# Substitutions in a minibinder against 3-hydroxyacyl-ACP dehydratase

The starting design is a 68-residue minibinder that sets two helices and a strand against 3-hydroxyacyl-ACP dehydratase from Holophagaceae.

Target sequence: MPFPGELRAKAGDPGTFALQVEENHPAFEGHFPHEPILSGLIQVDWAIRLGREVFACPGTFQGLEHLKFQAPIRPEEPLELDLTWDAAAGHLEFCYSGREGRKSQGIAVFRPTP

Starting binder: RPLDPNDPEDKKIIHEGMREALQKLVDILSKGESEESQRQIRELEEKYAPYTPLVVLYGTDTFKVRLQ

The predicted pose of the binder on its target:
Amino acid sequence: MPFPGELRAKAGDPGTFALQVEENHPAFEGHFPHEPILSGLIQVDWAIRLGREVFACPGTFQGLEHLKFQAPIRPEEPLELDLTWDAAAGHLEFCYSGREGRKSQGIAVFRPTP
Amino acid sequence: RPLDPNDPEDKKIIHEGMREALQKLVDILSKGESEESQRQIRELEEKYAPYTPLVVLYGTDTFKVRLQ
């Protein structure tokens, strides 16, 4: 799934992105007939792909911890994605937020490739 | 009949369906990004469509999913 066209790293904070998913984005095609919302699976996919671009996140992806979906992400909604990398633990923390608070959060766990 | 996220038994079904989808996502992502992995994620979205919107719209569950 391609990233949204409105995706911009915030100056001075390399793990923080401003984003907005276009109403005509492929992520909304066939998802969900009466409720266009961003799938939690895509939210995880984008967070990991962006985290690897920003921090490299060396190693093999091993799983997800503390994953929670608290509110739907809708088309054209202004969002912030916050990424934090703990290299000692191999943890990529991600959090999607909107104007009224948190949308989702989780930790992607990585293990070094032998 | 439609799943009701306020029904205790339906909450278990919704949670388990999302956990299964996440387990498959973890398996896909562990193999790295490719055209094949993105196709597999789209197929996963279609297969688990009955569960994934209910978790995002109504769920407060926390998930832990590991490779293996």
């Amino acid at each position: 799934m391609p990233f949204p066209g409105e995706l911009r790293a915030k100056a001075g904070d390399p793990g923080t992105f401003a984003l907005q998913v276009e109403e005509n984005h492929p992520a909304f095609e066939g998802h969900f007939p009466h409720e266009p919302i961003l799938s939690g699976l895509i939210q995880v996919d984008w967070a990991i792909r962006l985290g690897r671009e920003v921090f490299a996140c060396p190693g093999t992806f091993q799983g997800l911890e503390h994953l929670k979906f608290q509110a739907p992400i809708r088309p054209e909604e202004p969002l912030e994605l916050d990424l934090t990398w703990d290299a000692a633990a191999g943890h990529l923390e991600f959090c999607y937020s909107g104007r009224e608070g948190r949308k989702s959060q989780g930790i992607a766990v990585f293990r070094p490739t032998p | 009949r439609p799943l009701d996220p306020n029904d205790p038994e339906d909450k278990k079904i919704i949670h388990e369906g999302m956990r299964e989808a996440l387990q498959k996502l973890v398996d896909i992502l562990s193999k790295g990004e490719s055209e094949e992995s993105q196709r597999q994620i789209r197929e996963l979205e279609e297969k688990y469509a009955p569960y994934t919107p209910l978790v995002v719209l109504y769920g407060t569950d926390t998930f832990k999913v590991r490779l293996q």

The binder's first helix covers a hydrophobic patch including target L41, F61 and L67. Its second helix reaches the target loop carrying H31 and F32, while its strand pairs with the backbone of target L64, H66 and L67. All structures and binding effects here are computed, not measured.

## L to F at position 22

Q: Binder L22, in the first helix, rests against target L41 and L67. Does phenylalanine here hurt binding?

A: Yes, predicted binding suffers, and leucine stays. The ring adds target G40 and F69 as neighbours, but binder M18 loses F69, suggesting that extra bulk disturbs nearby packing.

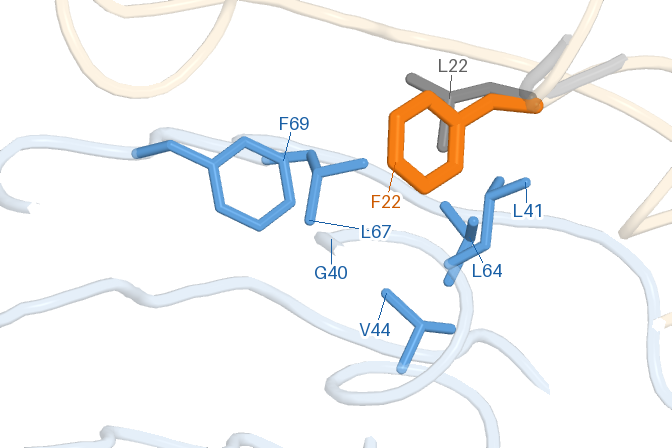
L to F at position 22, with the old side chain gray, the new one orange, and target residues including L41, L67 and F69 blue. These views use one predicted model apiece and draw its polar contacts as dashes; some don't hold up in repeat predictions, and the text doesn't count them.

## I to R at position 41

Q: Binder I41, in the second helix, grazes target D45. Does arginine favour or disfavour binding?

A: It disfavours predicted binding and is dropped. Arginine forms a salt bridge with target D45 but approaches positively charged target R49, which loses its bridge to binder E33. The new pairing probably costs more than it returns.

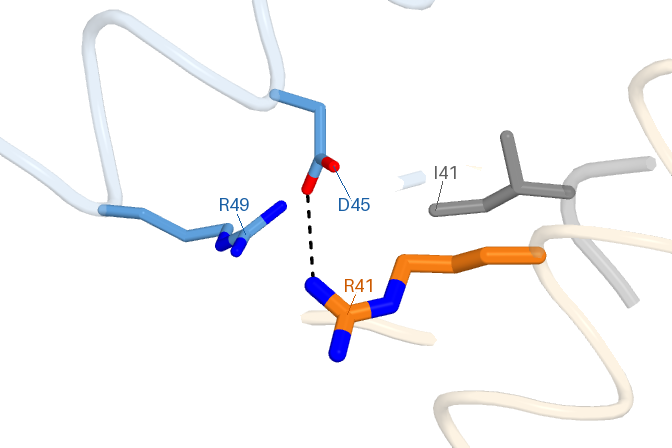
I to R at position 41, with target D45 and R49.

## K to E at position 64

Q: Binder K64, on the strand, lies against target E65. Does the glutamate variant lose affinity?

A: No, predicted affinity is preserved, and the running best stands. Glutamate hydrogen-bonds to target H66, perhaps offsetting repulsion from target E65.

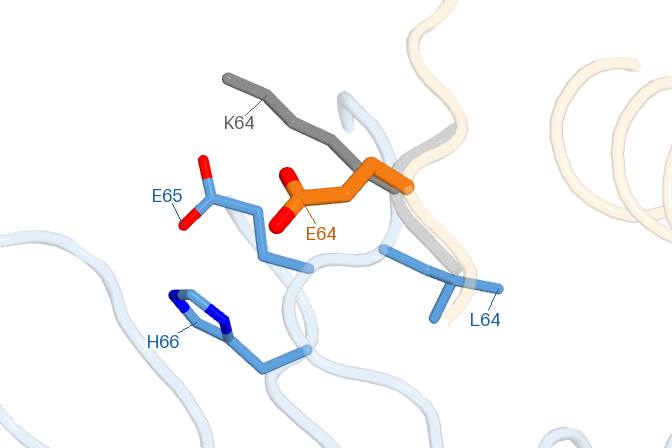
K to E at position 64, with target E65 and H66.

## V to E at position 65

Q: Binder V65, on the strand, shares a backbone hydrogen bond with target L64. If I introduce glutamate, does binding go down?

A: Yes, predicted binding drops sharply, so valine stays. Glutamate loses that bond and only skims target L64 and H66. The binder shifts, losing its links to target M1 and R49. A charge seems poorly suited to this paired stretch.

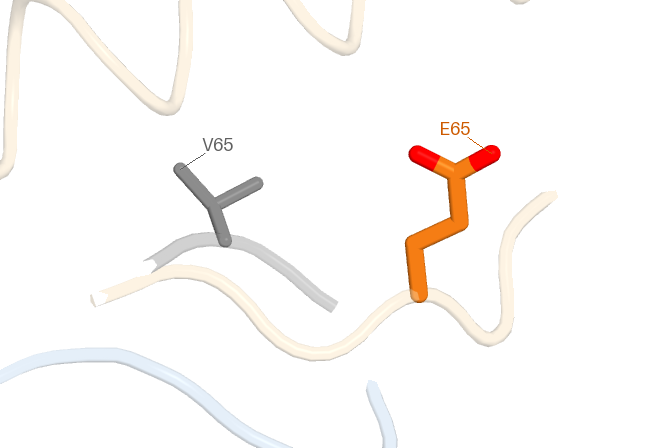
V to E at position 65, with the old binder laid onto the new pose.

## V to F at position 26

Q: Binder V26, in the first helix, nestles against target F61, G63 and L64. Any binding penalty from phenylalanine?

A: Yes, a large predicted penalty, and valine is retained. The ring meets the same residues, while binder Q38 loses its hydrogen bond to target D45. Crowding is plausible, though the contacts alone do not explain so large a loss.

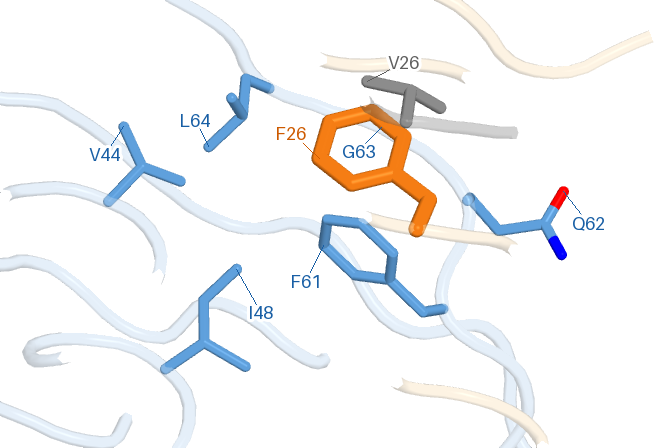
V to F at position 26, with target F61, G63 and L64.

## E to T at position 45

Q: Binder E45, in the second helix, touches target H31, L41 and I42 and hydrogen-bonds to target S39. If threonine were the only difference, would binding remain the same?

A: Yes, predicted binding would stay level, so nothing is carried forward. Threonine still meets target L41 and I42, and a backbone hydrogen bond to target H31 may replace the lost bond.

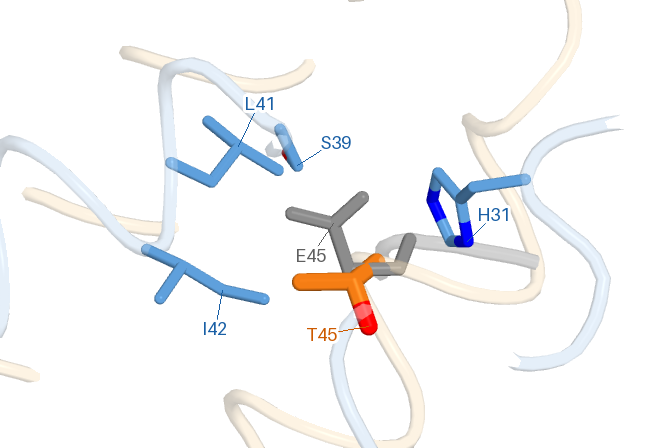
E to T at position 45, with target H31, S39, L41 and I42.

## R to K at position 66

Q: Binder R66, on the strand, forms a salt bridge with target E65. Before I order the lysine variant, does it hurt binding?

A: No, it is predicted to be essentially neutral, and arginine stays. Lysine gives up the bridge and merely brushes target Q62 and G63, suggesting the bridge adds little.

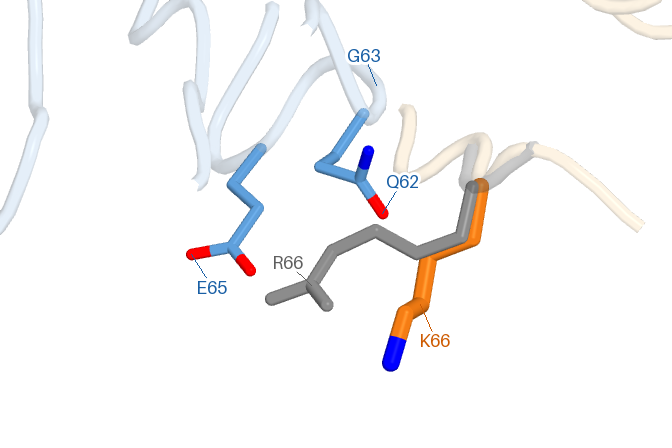
R to K at position 66, with target Q62, G63 and E65.

## R to E at position 66

Q: Glutamate reverses the charge that binder R66 presents to target E65. Does this favour or disfavour binding?

A: It does neither in the prediction, and is not kept. Even like charges close together are tolerated, so charge here probably matters little.

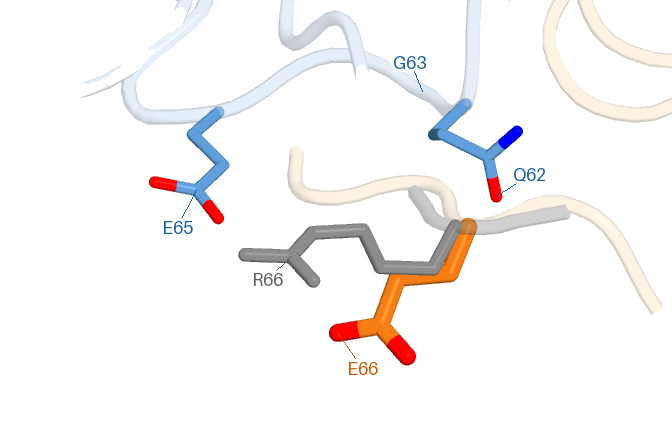
R to E at position 66, with target Q62, G63 and E65.

## L to Y at position 57

Q: Binder L57, in the second helix, leans on target I37. Does the tyrosine variant lose affinity?

A: No, computed affinity is about the same, and leucine remains. Tyrosine exchanges that packing for a hydrogen bond to target E35, apparently at little net cost.

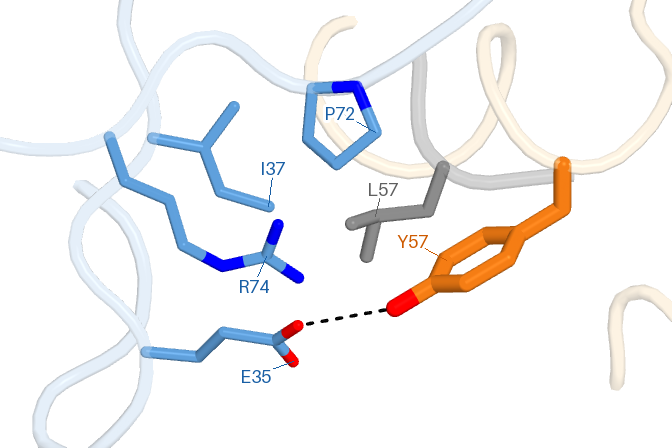
L to Y at position 57, with target E35 and I37.

## E to D at position 33

Q: Binder E33, in a loop, forms a salt bridge with target R49. If I introduce aspartate, does binding go down?

A: No, modelled binding holds steady, and glutamate stays. The shorter side chain touches target R49 without the bridge, which therefore seems dispensable by itself.

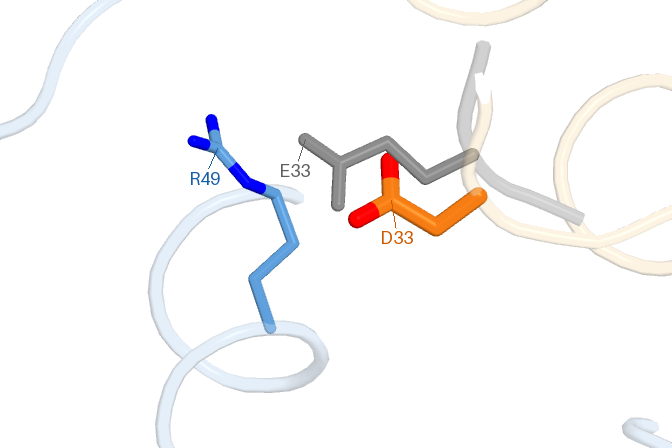
E to D at position 33, with target R49.

## L to T at position 57

Q: Any penalty from threonine in place of binder L57, which contacts target I37?

A: None is predicted, and no bonus either, so the running best stands. Threonine makes no lasting target contact, implying that leucine's packing contributes little.

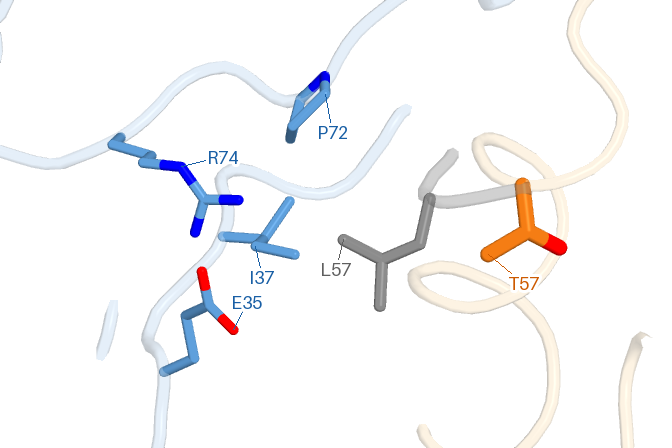
L to T at position 57, with target I37 and P72.

## L to V at position 57

Q: If valine replaced binder L57 beside target I37, would binding remain the same?

A: Yes, it is expected to, and leucine again stays. Valine also lacks a steady contact, reinforcing the impression of a tolerant position.

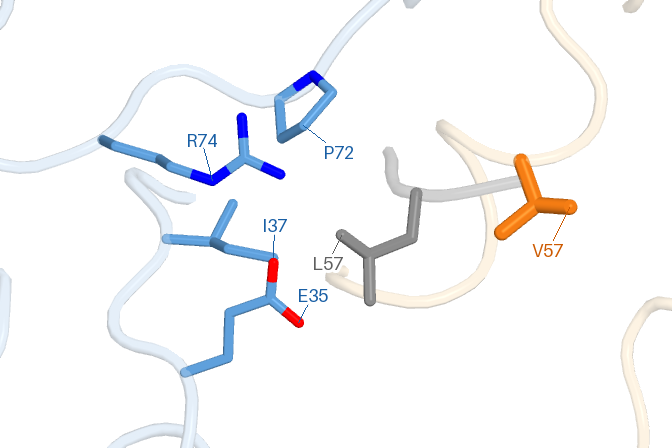
L to V at position 57, with target I37 and P72.

## E to S at position 45

Q: Binder E45 reaches target H31, S39, L41 and I42. Does shrinking it to serine hurt binding?

A: No, the predicted effect is neutral, and serine is not adopted. It keeps the hydrogen bond to target S39 and contact with target I42. A new salt bridge from binder R42 to target E29 may compensate for lost packing.

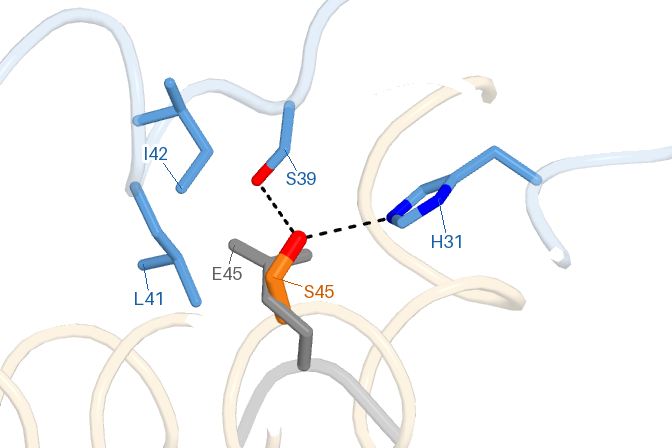
E to S at position 45, with target S39 and I42.

## P to E at position 53

Q: Binder P53, in the second helix, sits against target F32. Does glutamate favour or disfavour binding?

A: It favours predicted binding, and this variant becomes the running best. Glutamate still touches target F32, now joined by binder A49, while other contacts are gained and lost. Proline cannot donate a backbone hydrogen bond, so replacing it may let the helix settle better.

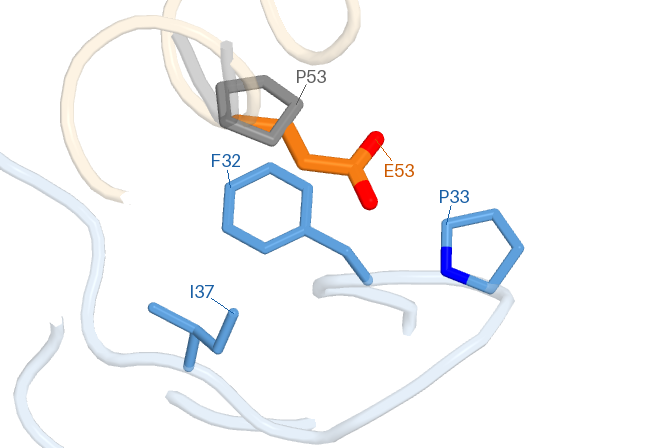
P to E at position 53, with target F32, P33 and I37.

## T to S at position 60

Q: Binder T60, in the loop before the strand, hardly reaches target K68 and F69. Does the serine variant lose affinity?

A: No, it gains predicted affinity and joins binder E53 in the running best. Serine hydrogen-bonds to the backbone of target F69 through both its backbone and its side chain. Losing threonine's methyl group probably allows a closer approach.

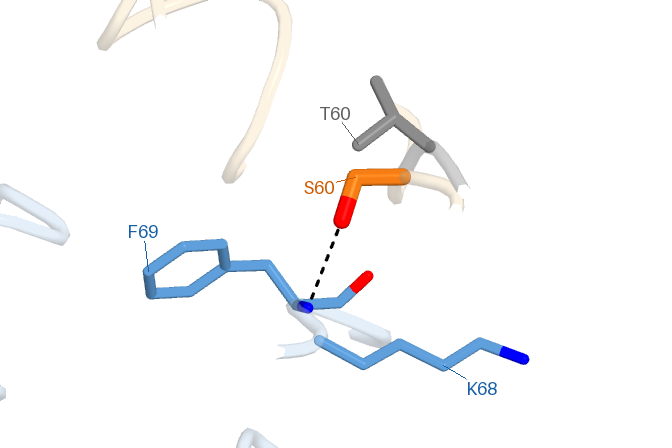
T to S at position 60, with target K68 and F69.

## T to E at position 62

Q: Binder T62, in the same loop, now touches target K68. If I introduce glutamate, does binding go down?

A: No, computed binding holds steady, and threonine stays. Glutamate keeps that contact and adds packing and a hydrogen bond with target H66, perhaps only repaying the cost of shedding water.

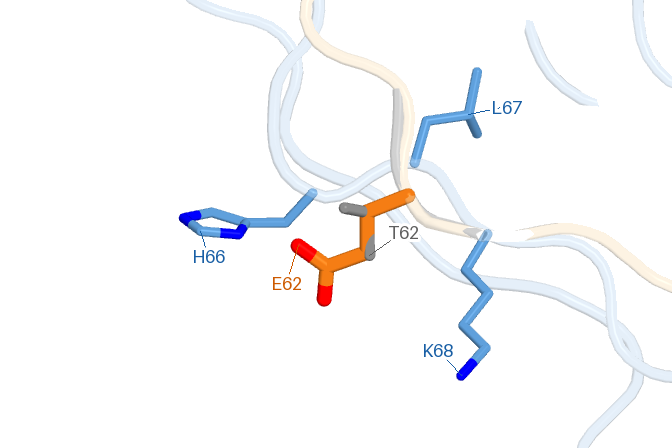
T to E at position 62, with target H66 and K68.

## E to A at position 45

Q: Binder E45 now hydrogen-bonds to target H31 and S39 and touches target L41 and I42. Any penalty from alanine?

A: Neither penalty nor bonus is predicted, so the running best is unchanged. Alanine retains only the backbone hydrogen bond to target H31, while binder Q38 gains bonds to target D45 and R49. The glutamate side chain appears dispensable.

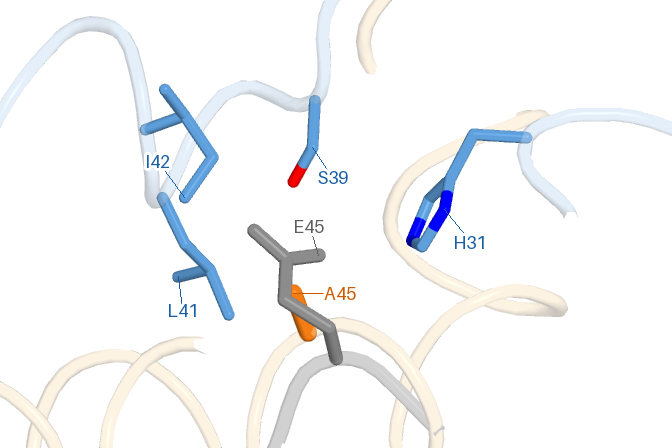
E to A at position 45, with target H31, S39, L41 and I42.

## T to I at position 52

Q: Binder T52, in the second helix, rests on target L41. If isoleucine were the only difference from the running best, would binding remain the same?

A: No, predicted binding would increase, and the substitution is kept. Isoleucine spans target F32, S39 and L41, and binder L57 gains contact with target P72. A larger, nonpolar side chain likely suits this mostly hydrophobic spot better than a hydroxyl.

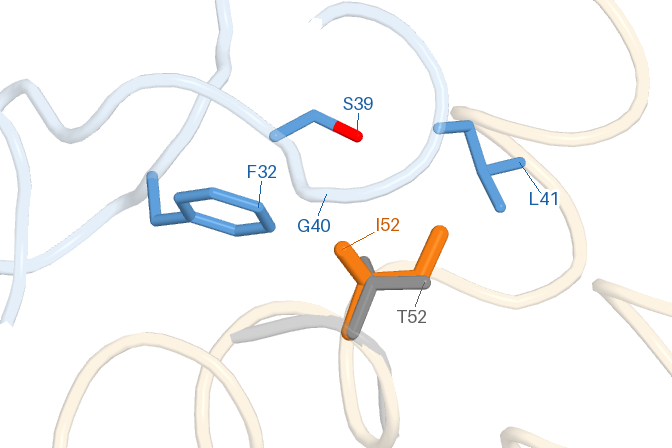
T to I at position 52, with target F32, S39 and L41.

## The resulting design

The overall best combines P to E at position 53, T to S at position 60 and T to I at position 52. It is predicted to bind far better than the start, with a confidently modelled interface.

Final binder: RPLDPNDPEDKKIIHEGMREALQKLVDILSKGESEESQRQIRELEEKYAPYIELVVLYGSDTFKVRLQ

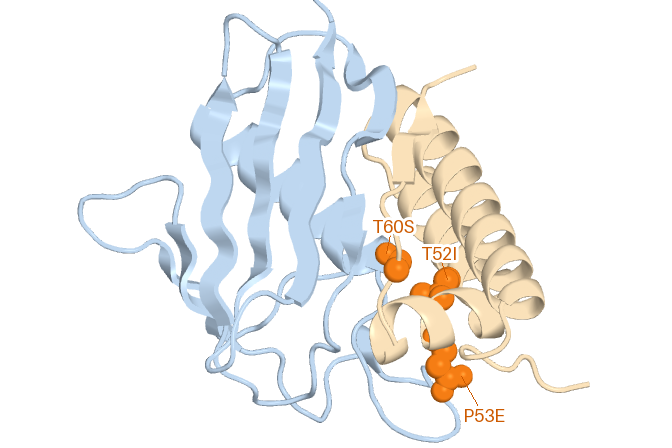
The final complex, with the target pale blue, the binder pale orange and side chains that differ from the start as orange spheres.

## What this target wants

The predictions favour moderately sized aliphatic side chains at binder positions 22 and 26, facing the patch around target L41, F61 and L67. On the second helix, they favour isoleucine at 52 and glutamate over proline at 53, both beside target F32. They also favour backbone pairing along the target from Q62 to F69, with serine at binder position 60 and valine at 65.

Binder positions 33, 45, 57, 62, 64 and 66 tolerate the substitutions tried, so an extra polar contact need not improve predicted binding. The computed results argue against phenylalanine at binder position 22, arginine at 41 and, most strongly, phenylalanine at 26 or glutamate at 65.